A binder at this site has to handle a helical surface where acidic side chains sit close to a lysine, with polar groups on one flank and a small nonpolar patch on the other. The target is a bacterial iron-only hydrogenase system regulator, and the binder is an antibody Fv.

Target sequence: MDLRIAIVGIIVEDIKVSDKVNEVLHEYSQYIEGRMGLPKVDENVNVISIVMKAPQDEISAMTGKIGMIENVNCKAVYSRA

Starting Fv: VH: EVQLQESGPSLVKPSQTLSLTCSVTGDSVTRGLWSWIRKFPGNKLEYMGYISFDGYKYYHPSLKSRISITRDTSKNQYYLQLNSVTTEDTATYYCASLRRGVWGAGTTVTVSS VL: DIVLTQSPATLSVTPGDSVSLSCRASQSVSYLLHWYQQKSHESPRLLIKYASSLMSGIPSRFSGSGSGTDFTLSINSVETEDFGMYFCQQDVEKPWTFGGGTKLEIK

Folding the sequences together gives this model.
């Protein structure tokens, strides 16, 4: 029930999975307060940074779904509540 | 309190289009994900698709060629359209807000000559 | 598609018994597994989301556990109002799928 604030870092190391990552982000976009994307930080590396305000279990669900995608690393840093 | 209620015909002939309406009260269809799910005879549940708060749509691949999910924000309703139905589409159809855990009561649709 | 296999298909118990219902996924769903109850002539009711998070208003005798491929819904001291169908559901990979259900019935 309580809303949490988190920064979610996403590193995509295979451009072929970018559509899968974006589809998951779309499922949760109502919770996304801000998004920054940096394509080609390295040859095959894209970086996405997300600021979320959402119930804890929704943030955990989104990060979990993204982290299950092959060649994608996803971690959240939470505000202290 | 969010409530959902399905409406539409209970009998549809084969090859026709099944059209259902979900009326939403207690929240706006512009908030969250709005789903259609059906339960076949024998208690098998199938997730058919959704329309998201911003109008993005997802459809089950097996239905993609004949399904359409739309909404009317001024009426606070969203809709299911399933073309070219067969007797295998006979089911109880539910609208639902899965993230809220709220489902409509369901409407049974029989596809028969 | 991710197949969710529920067992047993039917579980006959006496009120007061404690029971466990199984849901097994054909591939990992992490903790993104949800449990629904459906009583006769009613719509499904979400009991537990994300494997173990009890929904508001659901009695504490319900609990969920598991991750990956093996999940359990437990009911401690079944009450007469608990009889009905129980479904698991995953939303990690589309198409999102449901299990075939377990019927909890009075012995």
């Amino acid at each position: 029930m309580d809303l949490r604030i988190a920064i979610v870092g996403i590193i995509v190391e295979d451009i072929k999975v970018s559509d899968k990552v974006n589809e998951v982000l779309h499922e949760y976009s109502q919770y996304i307060e801000g998004r920054m994307g940096l394509p080609k930080v390295d040859e095959n590396v894209n970086v996405i940074s997300i600021v979320m305000k959402a119930p804890q279990d929704e943030i955990s669900a989104m990060t979990g779904k993204i982290g299950m995608i092959e060649n994608v690393n996803c971690k959240a840093v939470y505000s202290r509540a | 309190e969010v409530q959902l209620q399905e409406s539409g015909p209970s009998l549809v002939k084969p090859s026709q289009t099944l059209s259902l309406t979900c009326s939403v009260t207690g929240d706006s269809v512009t908030r969250g994900l709005w789903s259609w799910i059906r339960k076949f005879p024998g208690n098998k549940l199938e997730y058919m698709g959704y329309i998201s708060f911003d109008g993005y749509k997802y459809y089950h691949p097996s239905l993609k060629s004949r399904i359409s999910i739309t909404r009317d924000t001024s009426k606070n309703q969203y809709y299911l359209q399933l073309n070219s139905v067969t007797t295998e589409d006979t089911a109880t159809y539910y609208c639902a807000s899965l993230r809220r855990g709220v489902w409509g009561a369901g409407t049974t649709v029989t596809v028969s000559s | 598609d991710i197949v969710l296999t529920q067992s047993p298909a039917t579980l006959s118990v006496t009120p007061g018994d404690s029971v466990s219902l199984s849901c097994r996924a054909s591939q990992s769903v992490s903790y993104l597994l949800h449990w629904y109850q459906q009583k006769s002539h009613e719509s499904p009711r979400l009991l537990i989301k994300y494997a173990s998070s009890l929904m508001s208003g659901i009695p504490s005798r319900f609990s969920g556990s598991g991750s990956g491929t093996d999940f359990t819904l437990s009911i401690n001291s079944v009450e007469t109002e608990d009889f009905g169908m129980y479904f698991c559901q995953q939303d990690v990979e589309k198409p999102w799928t449901f299990g075939g259900g377990t019927k909890l019935e009075i012995k």

Every structure and effect on binding here comes from computation, not experiment. H: and L: mark the binder's heavy and light chains, and residues without a prefix belong to the target. Numbering runs sequentially along each chain, not by an antibody scheme. The parent sequence is always the best design so far.

## Mutant 1: H:Asp54 and H:Tyr56

H:Asp54 to Lys with H:Tyr56 to Lys is predicted to make the Fv a much looser binder than the parent sequence. In the parent's CDR-H2, the aspartate hydrogen-bonds to His26 and the tyrosine rests against it. The mutant has no reliable pose, but flexible cations are plausibly poor replacements for an acceptor and a ring.

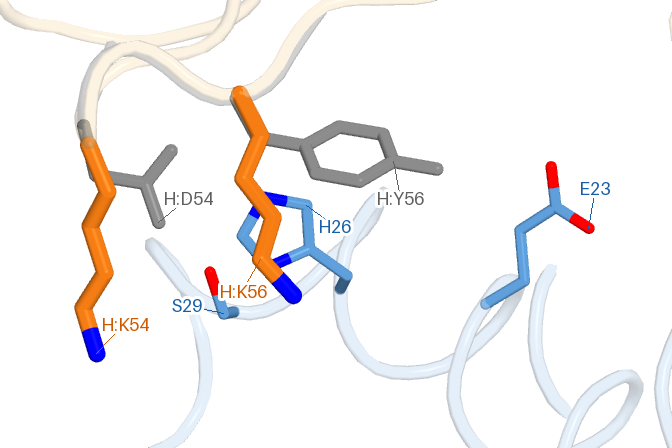
H:Asp54 to Lys and H:Tyr56 to Lys overlaid on the parent pose, with old side chains gray, new ones orange and target Glu23, His26 and Ser29 blue. Dashes in these pictures mark polar contacts in a single prediction; the discussion ignores those that don't recur across predictions.

## Mutant 2: H:Gly101

H:Gly101 to Asp gives a large predicted affinity gain and is carried forward. This CDR-H3 position has no lasting target contact before or after, yet H:Asp54 now sits against Ser29 and adds side-chain and backbone hydrogen bonds to it. The effect looks indirect, perhaps through a change in loop shape.

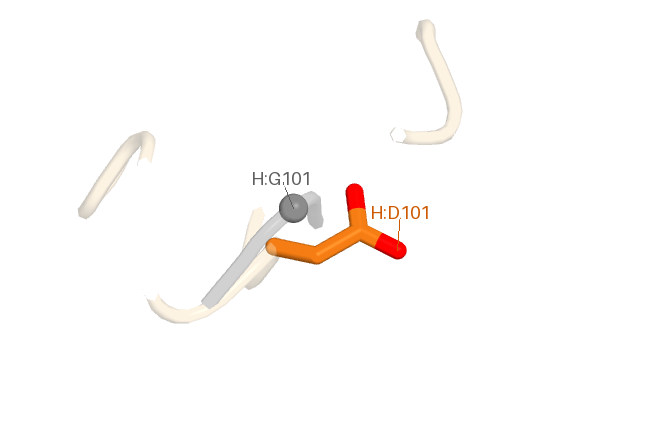
H:Gly101 to Asp, with no target residue near enough to draw.

## Mutant 3: H:Arg31 and H:Arg99

H:Arg31 to Asn with H:Arg99 to Lys, compared with the parent sequence, is predicted to reduce affinity sharply. H:Arg31 only grazes Gln30, whereas H:Arg99 forms salt bridges with Glu27 and Glu58 and leans on Tyr28. Lysine may not span those acids as guanidinium does, but the mutant cannot be placed reliably and neither substitution is isolated.

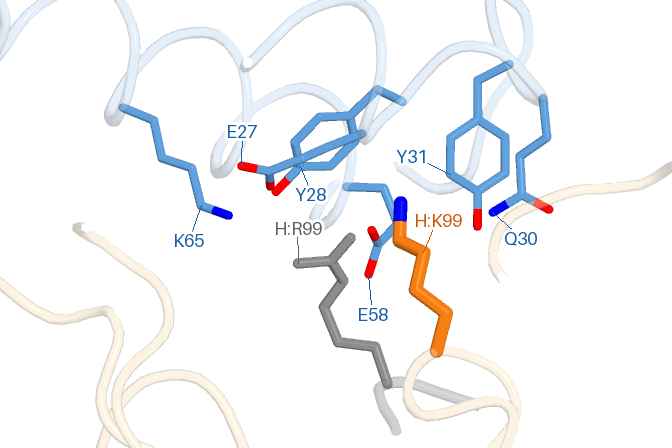
H:Arg99 to Lys overlaid on the parent pose, near Glu27, Tyr28, Glu58 and Lys65.

## Mutant 4: H:Gly32, H:Leu33, H:Tyr56 and L:Leu32

H:Gly32 to Ala, H:Leu33 to Asn, H:Tyr56 to Gly and L:Leu32 to Phe together make a much looser binder in the model. The alanine loses glycine's backbone hydrogen bond to Gln30, and the asparagine trades packing against Glu27 for hydrogen bonds to the His26 and Glu27 backbone.

Removing the tyrosine gives up its hydrogen bond to Glu23 and its packing on Glu23 and His26, while H:Asp54 loses its bonds to Ser29. The phenylalanine keeps leucine's contacts with Ala61 and Lys65. The visible damage is mostly in the heavy chain, though no single substitution can be blamed.

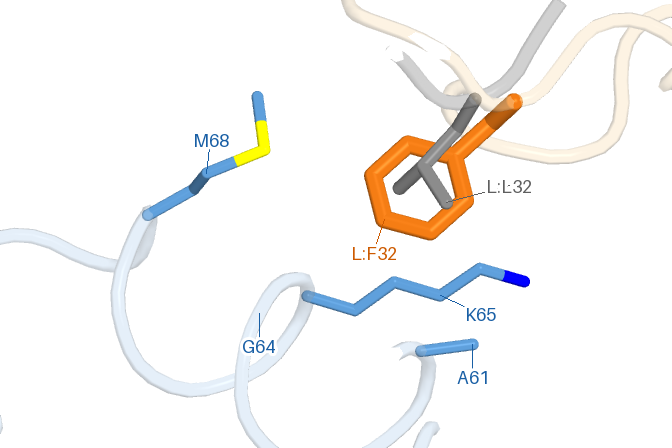
L:Leu32 to Phe beside Ala61, Gly64, Lys65 and Met68.

## Mutant 5: H:Ser52

H:Ser52 to Ala leads to a predicted affinity loss. Either residue only brushes His26 and Ser29, but with alanine, H:Asp54 loses its hydrogen bonds and packing with Ser29. The hydroxyl probably helps hold the loop in position.

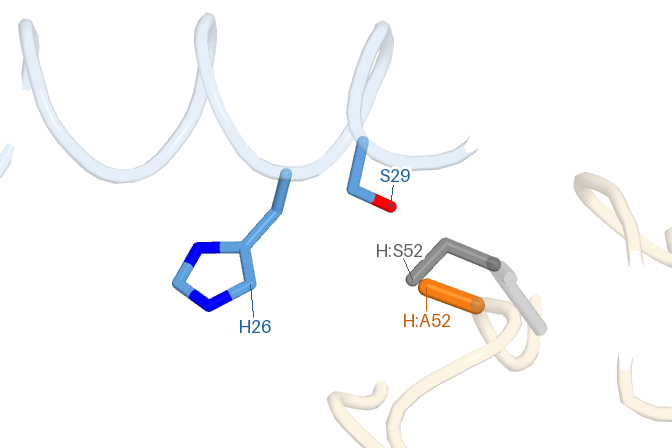
H:Ser52 to Ala near His26 and Ser29.

## Mutant 6: H:Asp54

H:Asp54 to Phe is predicted to reduce affinity greatly relative to the parent sequence. The ring still touches Ser29, but the hydrogen bonds to His26 and Ser29 disappear, as does the salt bridge from L:Asp91 to Lys65. A new backbone bond from H:Phe53 to Ser29 and a bridge from L:Lys49 to Glu58 apparently cannot compensate.

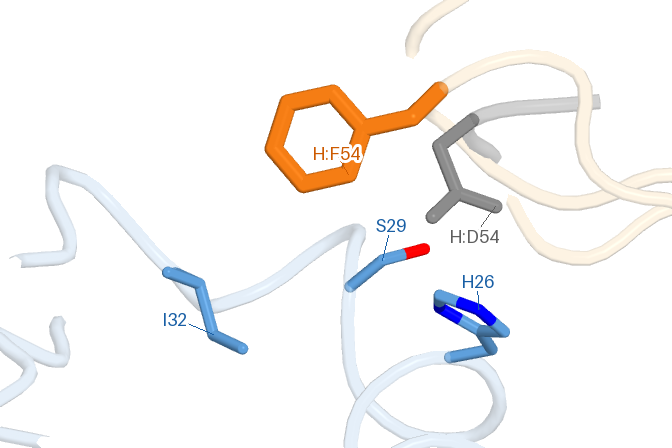
H:Asp54 to Phe near His26, Ser29 and Ile32.

## Mutant 7: H:Gly32 and H:Phe53

H:Gly32 to Arg with H:Phe53 to Lys is expected to make a tighter binder, and both join the parent sequence. The lysine lies against Ser29 and Gln30 as the ring did, and may suit that polar surface better. The arginine hardly reaches Gln30, whose backbone-mediated bond to the binder passes to H:Leu33.

Meanwhile, L:Lys94 loses its bridge to Glu27, and L:Asp91 ends up near that like charge. The contacts do not readily explain the gain.

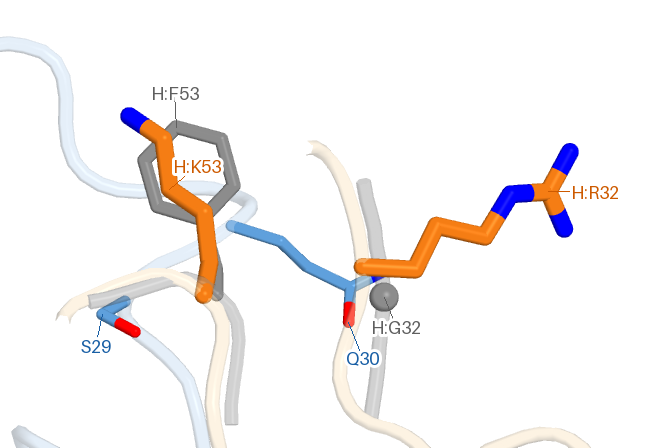
H:Gly32 to Arg and H:Phe53 to Lys beside Ser29 and Gln30.

## Mutant 8: L:Leu32

L:Leu32 to Phe alone brings a large predicted affinity loss. The leucine fits against Ala61 and Lys65, and no dependable pose emerges with phenylalanine. A larger, rigid ring may be hard to accommodate in this version of CDR-L1.

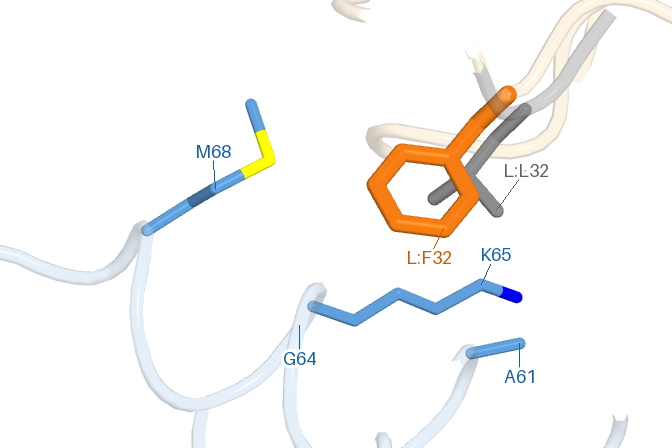
L:Leu32 to Phe overlaid on the parent pose, near Ala61, Gly64, Lys65 and Met68.

## Mutant 9: H:Tyr56 and L:Ser28

H:Tyr56 to Glu with L:Ser28 to Tyr, compared with the parent sequence, is predicted to reduce affinity. The glutamate still touches His26 but loses tyrosine's hydrogen bond and packing with Glu23, which it may also repel. The new light-chain tyrosine settles against Met68, which serine only skimmed, without offsetting the loss.

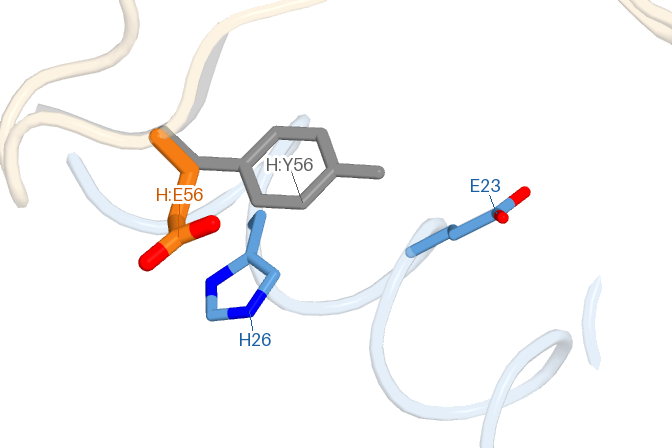
H:Tyr56 to Glu near Glu23 and His26.

## Mutant 10: H:Leu33, H:Tyr58, L:Ser30 and L:Tyr31

H:Leu33 to Asp, H:Tyr58 to Lys, L:Ser30 to Thr and L:Tyr31 to Ile make the modelled binding far looser. The aspartate brings negative charge near Glu27 and gives up leucine's packing there, along with its backbone bond to Gln30. In CDR-L1, threonine loses contact with Met68 and isoleucine loses the hydrogen bond to the Ser60 backbone. New contacts, including a salt bridge from H:Lys58 to Glu23, seem too little to repair losses across both chains.

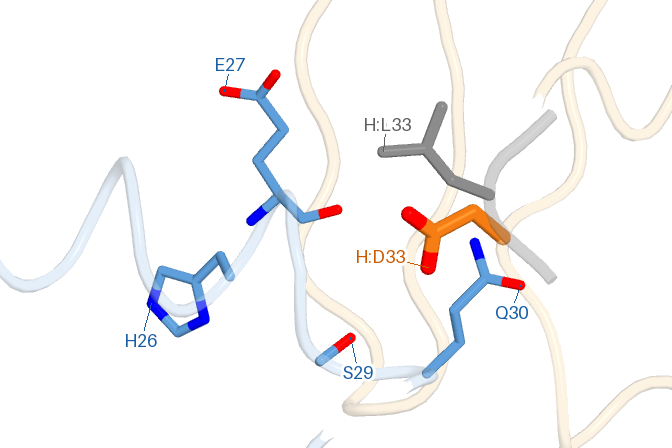
H:Leu33 to Asp near His26, Glu27, Ser29 and Gln30.

## Mutant 11: H:Tyr56

H:Tyr56 to Asn produces a predicted affinity loss. Contact with His26 survives, but the hydrogen bond and packing with Glu23 do not. Since a neutral side chain also falls short, tyrosine's reach and flat surface probably matter beyond any charge effect.

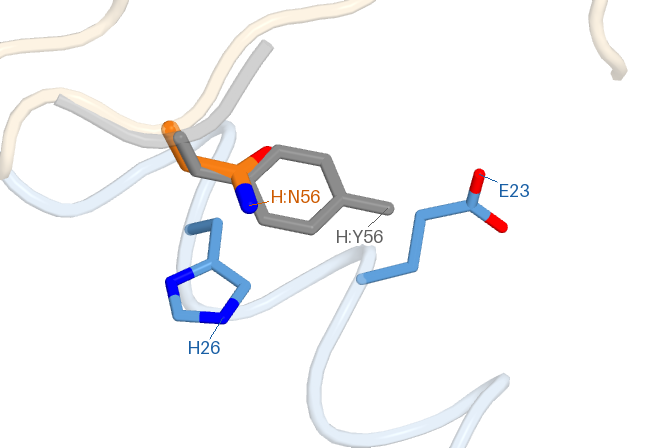
H:Tyr56 to Asn near Glu23 and His26.

## Mutant 12: H:Lys53, L:Ser28, L:Ser30 and L:Leu32

H:Lys53 to Gln, L:Ser28 to Met, L:Ser30 to Pro and L:Leu32 to Phe are together predicted to enhance affinity, and all are carried forward. The glutamine keeps the packing on Ser29 and Gln30 and adds a hydrogen bond to Ser29, although H:Tyr56 loses its bond to Glu23. The proline retains contact with Met68, the phenylalanine retains Ala61 and Lys65, and the methionine has no stable partner.

The same phenylalanine is strongly unfavorable alone in mutant 8, so context matters. Proline might reshape the loop to admit the ring, but that is untested.

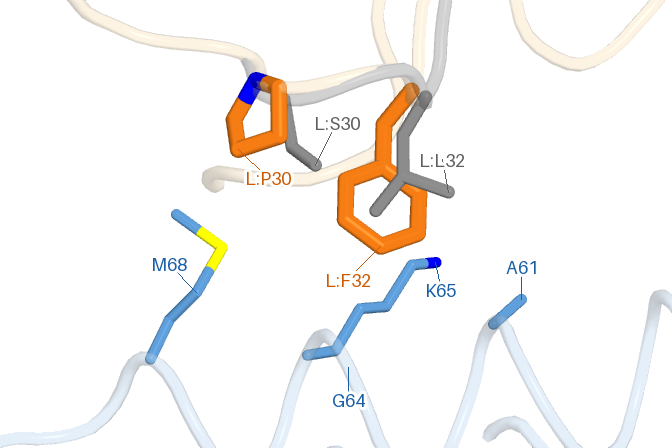
L:Ser30 to Pro and L:Leu32 to Phe beside Ala61, Gly64, Lys65 and Met68.

## Mutant 13: H:Arg99 and L:Glu93

H:Arg99 to Ala with L:Glu93 to Asp is expected to make a looser binder than the parent sequence. Alanine abandons the bridges to Glu27 and Glu58 and the contact with Tyr28, and H:Leu33 loses its backbone bond to Gln30. Neither light-chain acid steadily touches the target, so losing the arginine is the likelier cause.

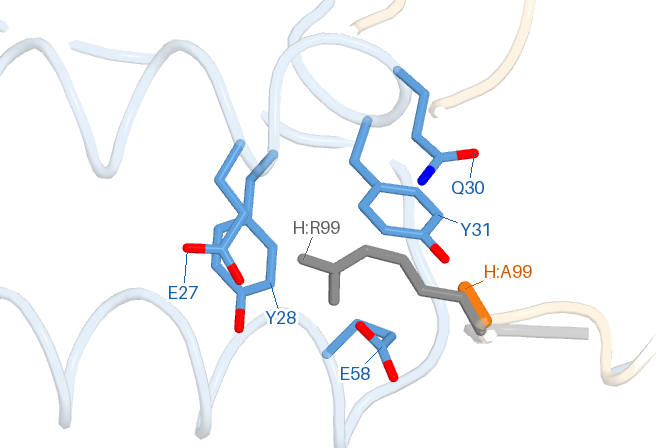
H:Arg99 to Ala near Glu27, Tyr28, Gln30, Tyr31 and Glu58.

## Mutant 14: H:Arg32, H:Gln53, H:Asp54 and L:Lys49

H:Arg32 to Ser, H:Gln53 to His, H:Asp54 to Thr and L:Lys49 to Tyr give a large predicted affinity loss. In the parent, the arginine only grazes Gln30, but glutamine and aspartate supply hydrogen bonds around His26 and Ser29, and the framework lysine pairs with Asp57. Disturbing those polar contacts could explain the result, though there is no trustworthy pose to check.

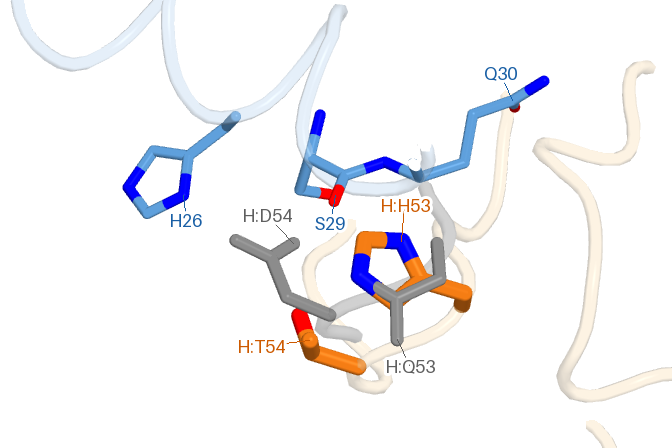
H:Gln53 to His and H:Asp54 to Thr overlaid on the parent pose, near His26, Ser29 and Gln30.

## Mutant 15: H:Arg99 and L:Asp91

H:Arg99 to Ala with L:Asp91 to Ser is predicted to reduce affinity severely. This strips out the charged partners of Glu27, Glu58 and Lys65, and the mutant's placement is uncertain. The drop exceeds that of mutant 13, suggesting that L:Asp91 is useful despite lying near Glu27.

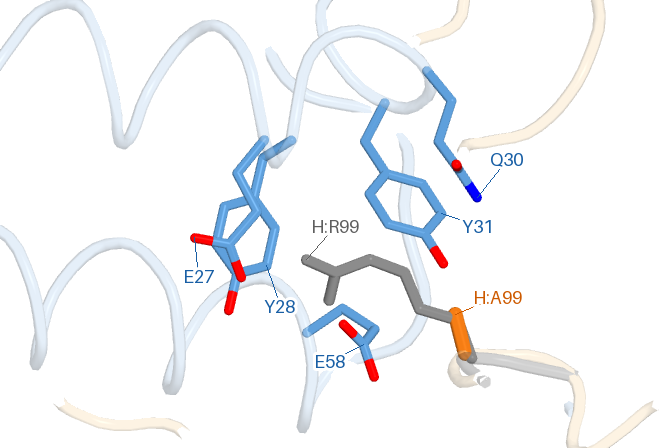
H:Arg99 to Ala overlaid on the parent pose, near Glu27, Tyr28, Glu58 and Lys65.

## Mutant 16: L:Pro30 and L:Lys49

L:Pro30 to Met with L:Lys49 to Arg leaves predicted binding about the same, so the parent sequence stays. Methionine touches Met68 as proline does, and arginine keeps the bridge to Asp57 while also reaching Glu58. L:Tyr50 gains packing on Glu58, but L:Asp91 loses its bridge to Lys65, so the changes may cancel. Proline is evidently not the only way to accommodate L:Phe32.

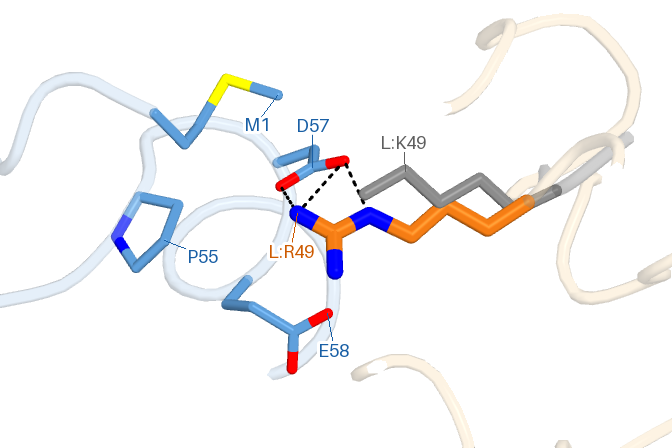
L:Lys49 to Arg near Met1, Pro55, Asp57 and Glu58.

## What the predictions favor

The best design is mutant 12, with much better predicted binding than the start. It carries H:Gly32 to Arg, H:Phe53 to Gln, H:Gly101 to Asp, L:Ser28 to Met, L:Ser30 to Pro and L:Leu32 to Phe.

Final Fv: VH: EVQLQESGPSLVKPSQTLSLTCSVTGDSVTRRLWSWIRKFPGNKLEYMGYISQDGYKYYHPSLKSRISITRDTSKNQYYLQLNSVTTEDTATYYCASLRRDVWGAGTTVTVSS VL: DIVLTQSPATLSVTPGDSVSLSCRASQMVPYFLHWYQQKSHESPRLLIKYASSLMSGIPSRFSGSGSGTDFTLSINSVETEDFGMYFCQQDVEKPWTFGGGTKLEIK

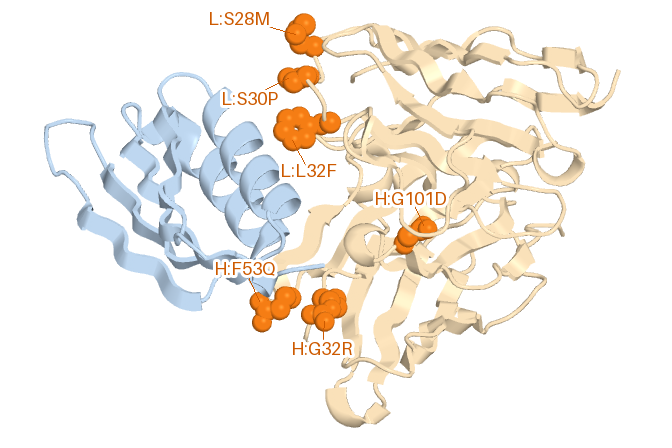
The final complex, with the target pale blue, the binder pale orange and side chains that differ from the start as orange spheres.

Around His26, Ser29 and Gln30, the predictions favor hydrogen-bonding groups: the carboxylate of H:Asp54, supported by H:Ser52 and joined by H:Gln53. They also favor an aromatic H:Tyr56 reaching Glu23, and H:Asp101 behind the interface. H:Leu33 and L:Trp96 supply nonpolar packing against Glu27.

The favored designs pair the target's charges locally: H:Arg99 with Glu27 and Glu58, L:Asp91 with Lys65, L:Lys94 with Glu23, and L:Lys49 or an arginine there with Asp57. Nonpolar L:Pro30, L:Phe32 and L:Val92, along with L:Tyr50, cover the patch from Ala61 to Met68.

The predictions argue against replacing H:Asp54 with a hydrophobic ring, shortening H:Tyr56, stripping out the charged partners, or enlarging L:Leu32 without accompanying changes.